The target was the sulfur carrier protein ThiS from Legionella sp. km772.

Target sequence: MEGEFSVVITINGETKPLENKYLSDALVAWGYSMNLPMAIAVNYAVVPHSAYATWELKPNDIIEILMPMQGG

Starting nanobody (VHH), numbered sequentially along the chain: EVQLVESGGGLVQAGGFLRLSCELRGSTDGDSIDAWFRQAPGKEREFVAGMSEYGKYAEFVKGRFTISRDNAKSTVYLQMSSLKPEDTAIYFCARLVFDDDDDDGGYTEYWGRGTQVTVSS

A model of the two together, with the target as the first chain:
């Protein structure tokens, strides 16, 4: 029996299974260090770094991860 | 003193185009992200486009808007085409500046005052 009811999220335009409840856990699972210089928007609203550990991901959330340009 | 100054907004017919500019007056020290947000009446402010290693875009503007940066002029642009009445909003530019050693990875937010874009049908 294949999984017929997948819960998904979108990360930087790519659909992935929703496998973690909290944003911080998902970031680690996707290969991001919590200390990287990055800004994250969930459903087009910026999530402050202080909220990553308690931010609950929901089905169909759209997540954009932006990292600063080199230099500067 | 750091200041972000948006310009280029205005009234345009549906299907038209505008180019928004965001000039940084002053300087910031550290790695940074430049981004555009918008806020329509009665709605929350929402991400439109960001300048990472390349442009990143909200799905509702993909294929229609392009973000770019001219470092020599300290200016970030948002080229908007195929404009729709739904794009009507105040557009804000923002710069997020990272401090790699202070307060565990936080960043300082700089925001412009906004520029109005109105798209008529």
């Amino acid at each position: 029996m294949e999984g017929e009811f997948s819960v998904v999220i979108t990360i930087n335009g790519e659909t992935k299974p929703l496998e973690n409840k909290y944003l911080s856990d998902a970031l680690v699972a996707w290969g991001y260090s919590m200390n990287l210089p990055m800004a994250i928007a969930v459903n087009y609203a910026v999530v402050p770094h202080s909220a990553y550990a308690t931010w609950e991901l929901k089905p169909n959330d759209i997540i954009e991860i932006l990292m600063p340009m080199q230099g500067g | 003193e750091v200041q972000l100054v948006e310009s280029g907004g205005g009234l345009v017919q549906a299907g038209g185009f505008l180019r928004l500019s965001c000039e940084l007056r002053g300087s910031t020290d550290g790695d940074s992200i430049d981004a555009w947000f918008r806020q329509a009446p009665g709605k929350e402010r929402e991400f439109v486009a960001g300048m990472s290693e390349y442009g990143k875009y909200a799905e509702f503007v993909k294929g229609r808007f392009t973000i770019s940066r001219d470092n020599a002029k300290s200016t970030v642009y948002l080229q908007m085409s195929s404009l729709k009445p739904e794009d009507t909003a105040i557009y804000f530019c923002a710069r997020l500046v990272f401090d790699d050693d202070d307060d565990d990875g936080g960043y300082t937010e700089y925001w412009g005052r906004g520029t109005q874009v109105t798209v008529s049908s």

All structures and binding effects described here were computed, not measured.

## Variant 1

Introducing Ser32 to Glu and Phe98 to Pro into the binder lowered its predicted affinity relative to the starting design. Originally, Ser32 in CDR1 formed a backbone hydrogen bond with target Met69, and Phe98 in CDR3 lay against target Pro37, Met38 and Pro68. The variant could not be placed reliably on the target. Loss of the aromatic ring from that nonpolar patch was a plausible cause, although the substitutions were not separated.

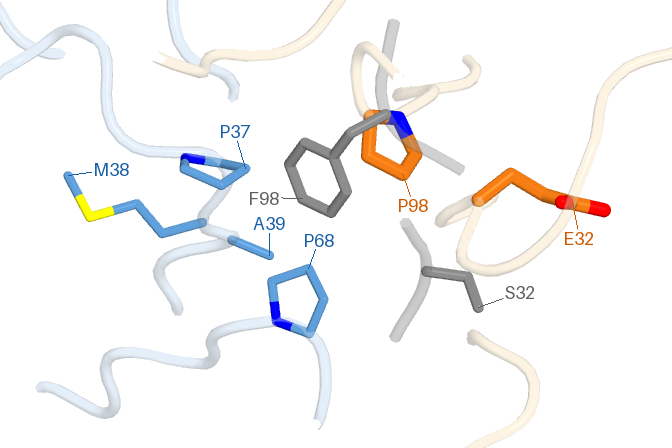
Binder Phe98 to Pro and Ser32 to Glu, with old side chains in gray, new ones in orange, and target Pro37, Met38, Ala39 and Pro68 in blue. Throughout, dashed lines are the polar contacts of just the one model drawn; the text goes by what most predictions agree on, which may be fewer bonds.

## Variant 2

For binder Ile33 to Trp with Ala58 to Tyr, the prediction was weaker binding. Ile33 in CDR1 had nestled among target Ala39, Leu66, Met67 and Pro68, while Ala58 in CDR2 met target Tyr44. Both replacements were much larger and may have crowded these sites, but no dependable structure emerged to show this.

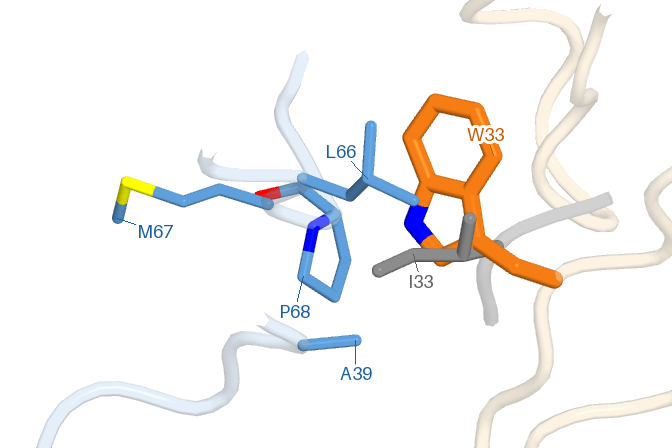
Binder Ile33 to Trp beside target Ala39, Leu66, Met67 and Pro68.

## Variant 3

The binder substitutions Ile33 to Val and Phe98 to Pro compromised predicted affinity. Both original side chains touched target Pro68, so shrinking them together may have left it poorly covered. The new contacts were too uncertain to assign.

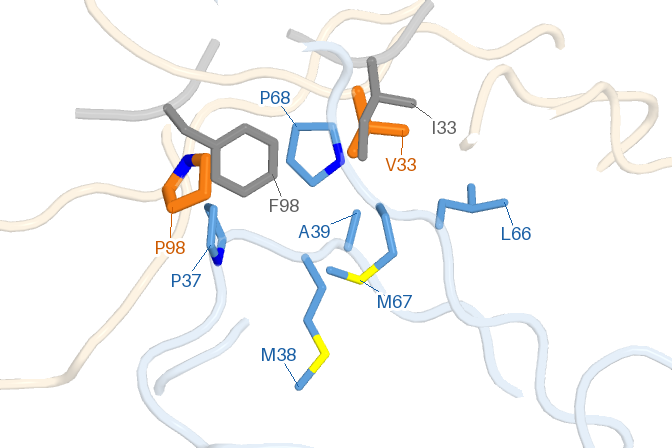
Binder Ile33 to Val and Phe98 to Pro with target Pro37 through Ala39 and Leu66 through Pro68.

## Variant 4

With Asp31 to Ser and Phe98 to Met, the binder was predicted to fall behind the starting design. Asp31 in CDR1 had rested on target Pro68, as had Phe98. Methionine preserved hydrophobicity but not the flat ring, suggesting that shape might matter at position 98. The binding mode was unresolved, however, and the serine could equally have been responsible.

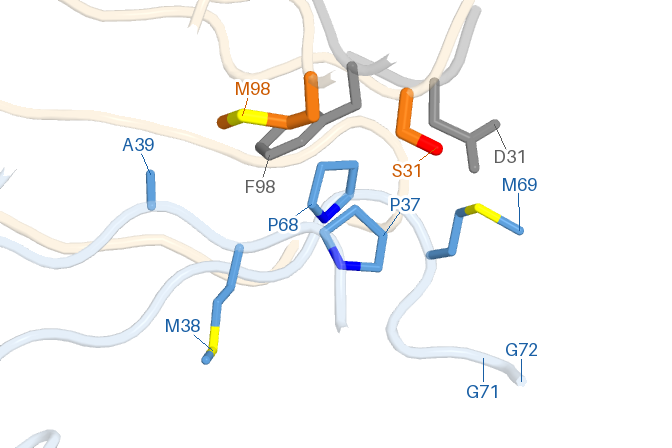
Binder Phe98 to Met and Asp31 to Ser near target Pro37, Met38, Pro68 and Met69.

## Variant 5

Introducing Ile33 to Pro and Gly50 to Ile into the binder reduced its computed affinity. Gly50 in CDR2 had only grazed target Leu66, which Ile33 also contacted. No credible complex was obtained. Proline may have distorted CDR1, or a branched side chain may not have fitted in place of glycine.

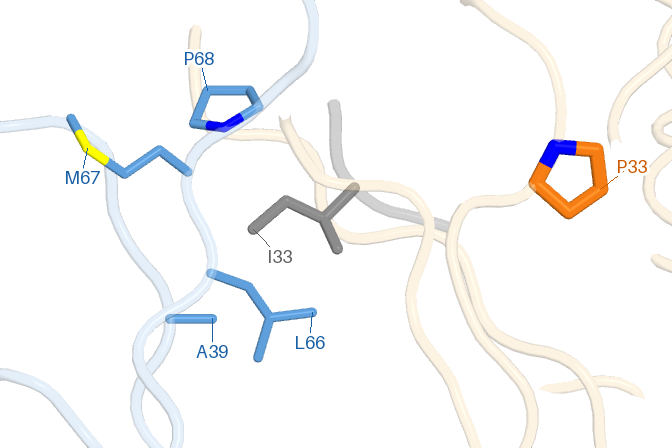
Binder Ile33 to Pro, overlaid on the earlier design's pose, with target Ala39, Leu66, Met67 and Pro68.

## Variant 6

For binder Phe98 to Met with Asp104 to Gln, the computed result was worse. Asp104 in CDR3 had made only marginal contact with target His49, and the variant's own contacts could not be established. A second setback involving Met98, with a different partner substitution, added suspicion that the ring mattered without proving it.

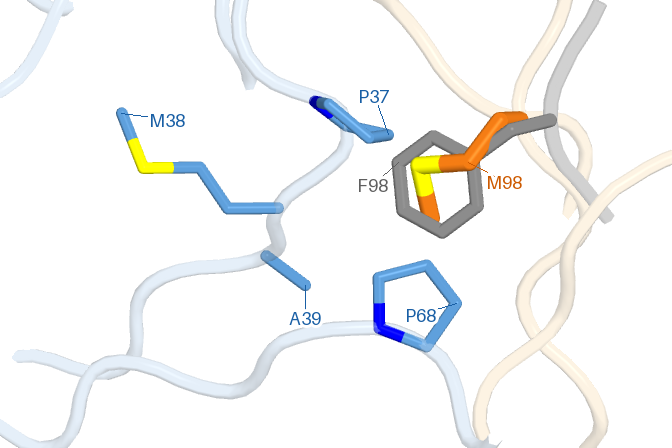
Binder Phe98 to Met beside target Pro37, Met38, Ala39 and Pro68.

## Variant 7

The binder substitutions Asp31 to Ser and Tyr107 to Pro weakened predicted binding. Asp31 had contacted target Pro68, and Tyr107 in CDR3 had skimmed target Met38, Ala39, Val46, Val47 and Pro48. Proline would remove that broad, light coverage and constrain the loop, but there was no trustworthy pose against which to check this explanation.

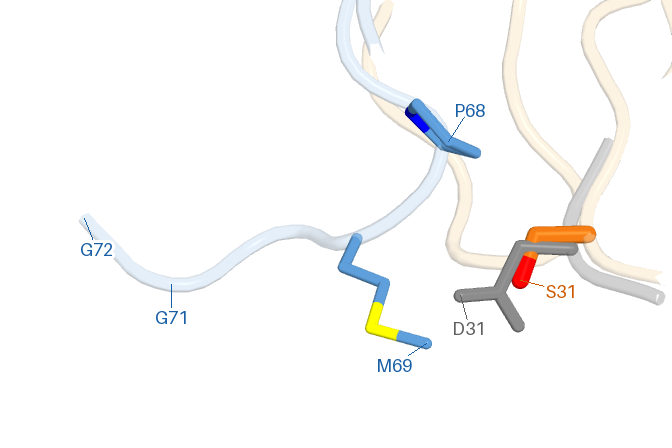
Binder Asp31 to Ser with target Pro68, Met69, Gly71 and Gly72.

## Variant 8

Binder Met51 to Trp with Phe98 to Met was a predicted regression from the starting design. Met51 in CDR2 had leaned on target Met69, a pairing of flexible nonpolar chains that a rigid indole might not reproduce. The new arrangement remained uncertain, and the loss of Phe98 prevented attributing the result to tryptophan.

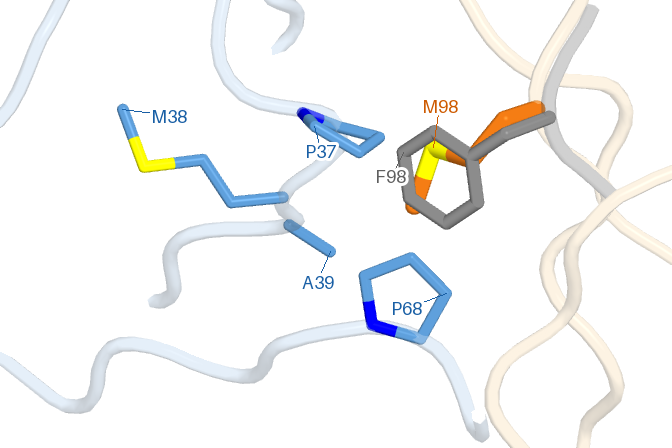
Binder Phe98 to Met with target Pro37, Met38, Ala39 and Pro68.

## Variant 9

Introducing Ile33 to Leu and Tyr107 to Leu lowered the binder's expected affinity. Leucine retained the size of Ile33 but moved its branch point, possibly spoiling the fit against target Leu66, Met67 and Pro68. Removing the lightly engaged Tyr107 ring could also have contributed. Neither leucine could be positioned with confidence.

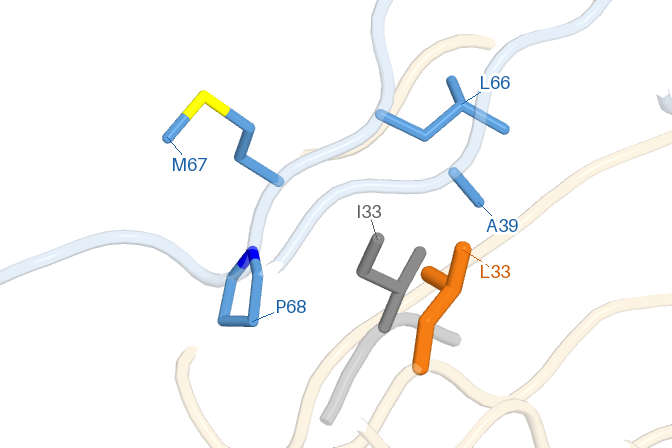
Binder Ile33 to Leu near target Ala39, Leu66, Met67 and Pro68.

## Variant 10

For binder Ser52 to Ile with Tyr107 to His, the prediction was poorer binding. Ser52 in CDR2 had sat against target Leu66 and hydrogen-bonded to the backbone of target Met67. Isoleucine added bulk and removed the hydroxyl, while histidine offered a smaller ring at position 107. Without a reliable complex, the contacts could not show which mattered.

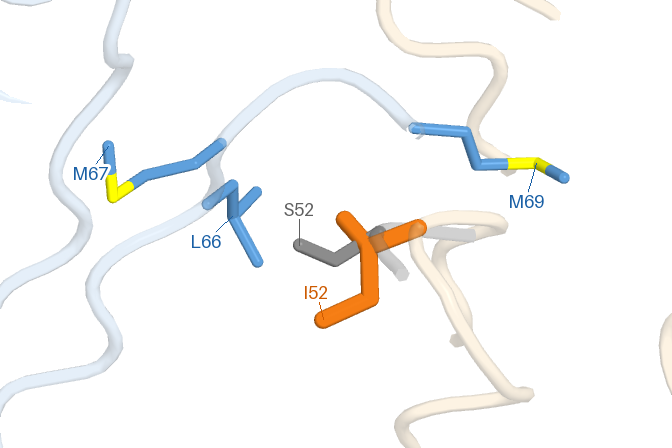
Binder Ser52 to Ile beside target Leu66, Met67 and Met69.

## Variant 11

The binder substitutions Asp31 to Leu and Phe98 to Tyr impaired modelled affinity. Both positions had bordered target Pro68, and their new contacts were undetermined. Tyrosine kept the ring, so its hydroxyl may have suited the nonpolar patch poorly, or Leu31 may have disturbed CDR1.

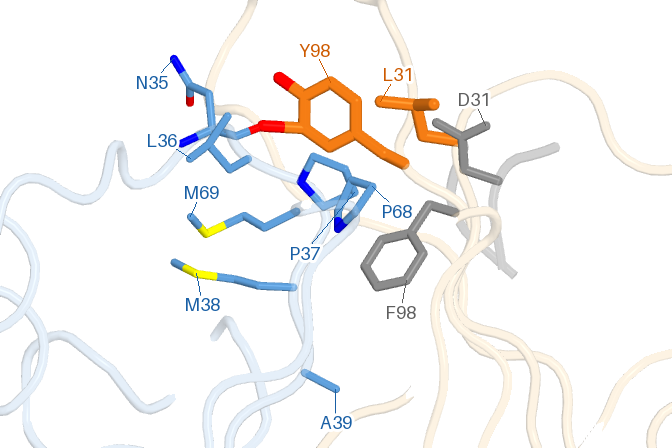
Binder Phe98 to Tyr and Asp31 to Leu with target Asn35 through Ala39, Pro68 and Met69.

## Variant 12

With Gly30 to Arg and Phe98 to Ser, the binder was predicted to trail the best design so far, still the starting sequence. Gly30 in CDR1 had just brushed the target's terminal Gly72. Serine was probably too small and polar to replace Phe98 against target Pro37, Met38 and Pro68, although the variant lacked a convincing pose and arginine's effect was unknown.

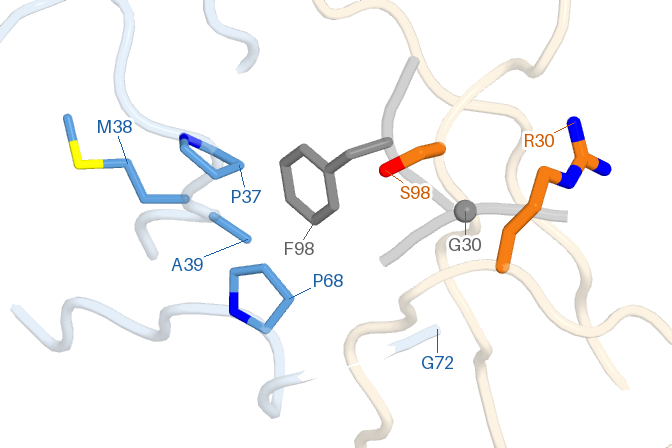
Binder Phe98 to Ser and Gly30 to Arg, overlaid on the earlier design's pose, with target Pro37, Met38, Pro68 and Gly72.

## Variant 13

Introducing Lys56 to Ile and Gly105 to Asn into the binder raised its predicted affinity. Lys56 in CDR2 had hydrogen-bonded to target Asn12 and the backbone of target Ile65 while touching target Leu66. Ile56 gave up those bonds and packed against target Glu64 and Leu66. In CDR3, where Gly105 had made no stable contact, Asn105 hydrogen-bonded to the target backbone at Leu36 and Met38 and met target Pro37 and His49.

Elsewhere, binder Asp31 gained contact with target Gln70 and a hydrogen bond to the backbone of target Gly71, and binder Phe47 reached target Glu64. The benefit could have come from nonpolar packing at position 56, the new polar anchor at position 105, or both. Both substitutions were carried forward.

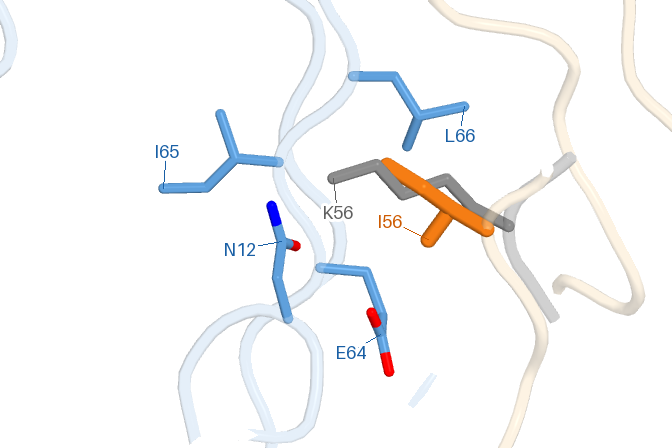
Binder Lys56 to Ile with target Asn12, Glu64, Ile65 and Leu66.

## Variant 14

For binder Ser32 to Val with Asp103 to Glu, the prediction was better binding than the best design so far. Val32 preserved the backbone hydrogen bond with target Met69 and added packing against target Gly71. Position 103 in CDR3 had no persistent target contact before or after.

Binder Arg69 gained a hydrogen bond to the backbone of target Gln70, while binder Asp31 lost its recently acquired contacts with target Gln70 and Gly71. A better fit around the target's C-terminal tail was a reasonable inference, though an indirect effect of Glu103 was not excluded. Both substitutions were retained.

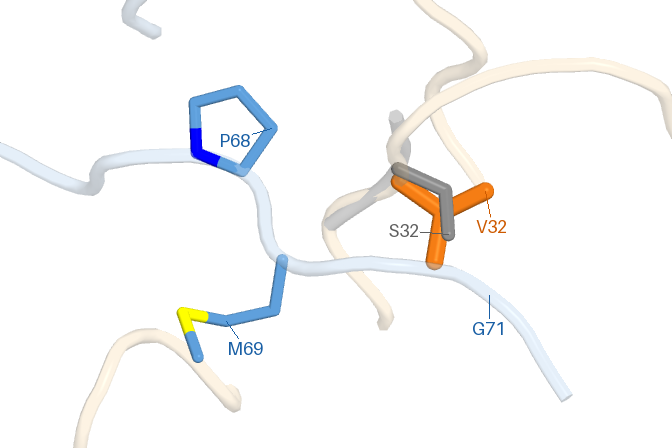
Binder Ser32 to Val beside target Pro68, Met69 and Gly71.

## Variant 15

The binder substitutions Gly55 to Ile and Leu96 to Phe boosted predicted affinity over the best design so far. Their own contacts did not explain the gain: position 55 in CDR2 never engaged the target steadily, and position 96 in CDR3 exchanged a glancing contact with target Ala39 for one with target Val46.

Other binder residues did change their interactions. Glu53 gained packing and a backbone-to-backbone hydrogen bond with target Met67, and Met51 settled against target Met69 again. Meanwhile, Ile33 lost contact with target Ala39, and Ser52 lost its hydrogen bond to target Met67. The substitutions may therefore have acted by reshaping the loops. Both were kept.

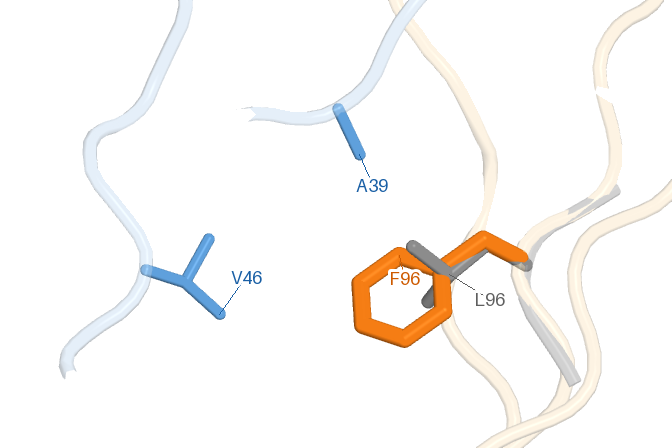
Binder Leu96 to Phe with target Ala39 and Val46.

## Variant 16

Binder Ile33 to Leu with Met51 to Leu was a large predicted regression from the best design so far. Leu33 still touched target Leu66 and Pro68 but lost target Met67, and Leu51 no longer held target Met69. Binder Tyr54 lost its packing against target Ile65 and Leu66, and binder Asn105 lost its hydrogen bond to the backbone of target Leu36.

A hydrogen bond from binder Tyr54 to target Asn12 and contact between binder Phe47 and target Glu64 appeared but did not compensate. Together with variant 9, this suggested that branching and reach mattered beyond hydrophobicity, although neither substitution was tested alone. Both were discarded.

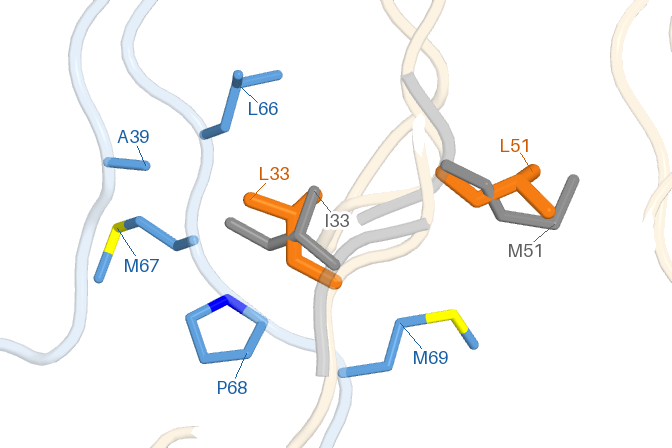
Binder Ile33 to Leu and Met51 to Leu with target Ala39 and Leu66 through Met69.

## Final design

Variant 15 was the best design overall, carrying Ser32 to Val, Gly55 to Ile, Lys56 to Ile, Leu96 to Phe, Asp103 to Glu and Gly105 to Asn. Its predicted binding was far better than that of the starting design, and its interface was modelled with moderate confidence.

Final sequence: EVQLVESGGGLVQAGGFLRLSCELRGSTDGDVIDAWFRQAPGKEREFVAGMSEYIIYAEFVKGRFTISRDNAKSTVYLQMSSLKPEDTAIYFCARFVFDDDDEDNGYTEYWGRGTQVTVSS

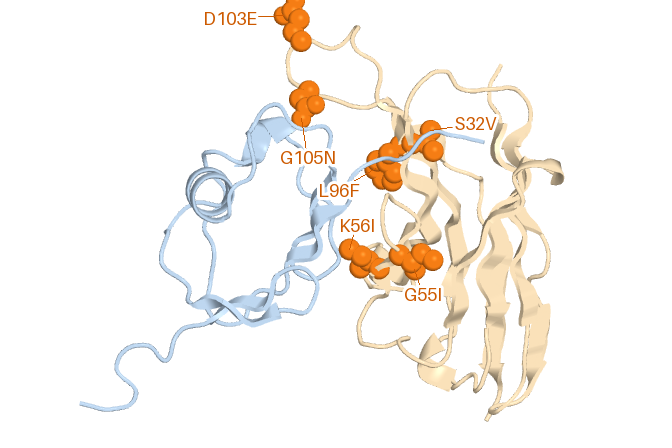
The final complex, with the target in pale blue, the binder in pale orange, and side chains that differ from the start as orange spheres.

## What the predictions favored

The predictions favored a binder that covered the target's nonpolar stretch from Ile65 through Met69 with closely fitting side chains while hydrogen-bonding to its backbone. On the binder, this meant β-branched hydrophobic residues at positions 32, 33 and 56, a long, flexible methionine at 51, a small serine at 52, and phenylalanine at 98 bridging target Pro37, Met38 and Pro68. Binder Val32, Glu53 and Tyr54 supplied the hydrogen bonds along this stretch, and the polar Asn105 tied CDR3 to the backbone of target Leu36. The binder's framework aromatics Phe37, Phe47 and Phe60 covered target Tyr44 and Val46, although they were never varied.

The predictions disfavored variants that replaced binder Asp31, Ile33, Met51, Phe98 or Tyr107, even with similar residues, or that added bulk at positions 50, 52 or 58. Because every substitution was made in a pair, these preferences remained inferences. The favored route was to preserve the existing hydrophobic core and add packing and hydrogen bonds to the target backbone around its edges.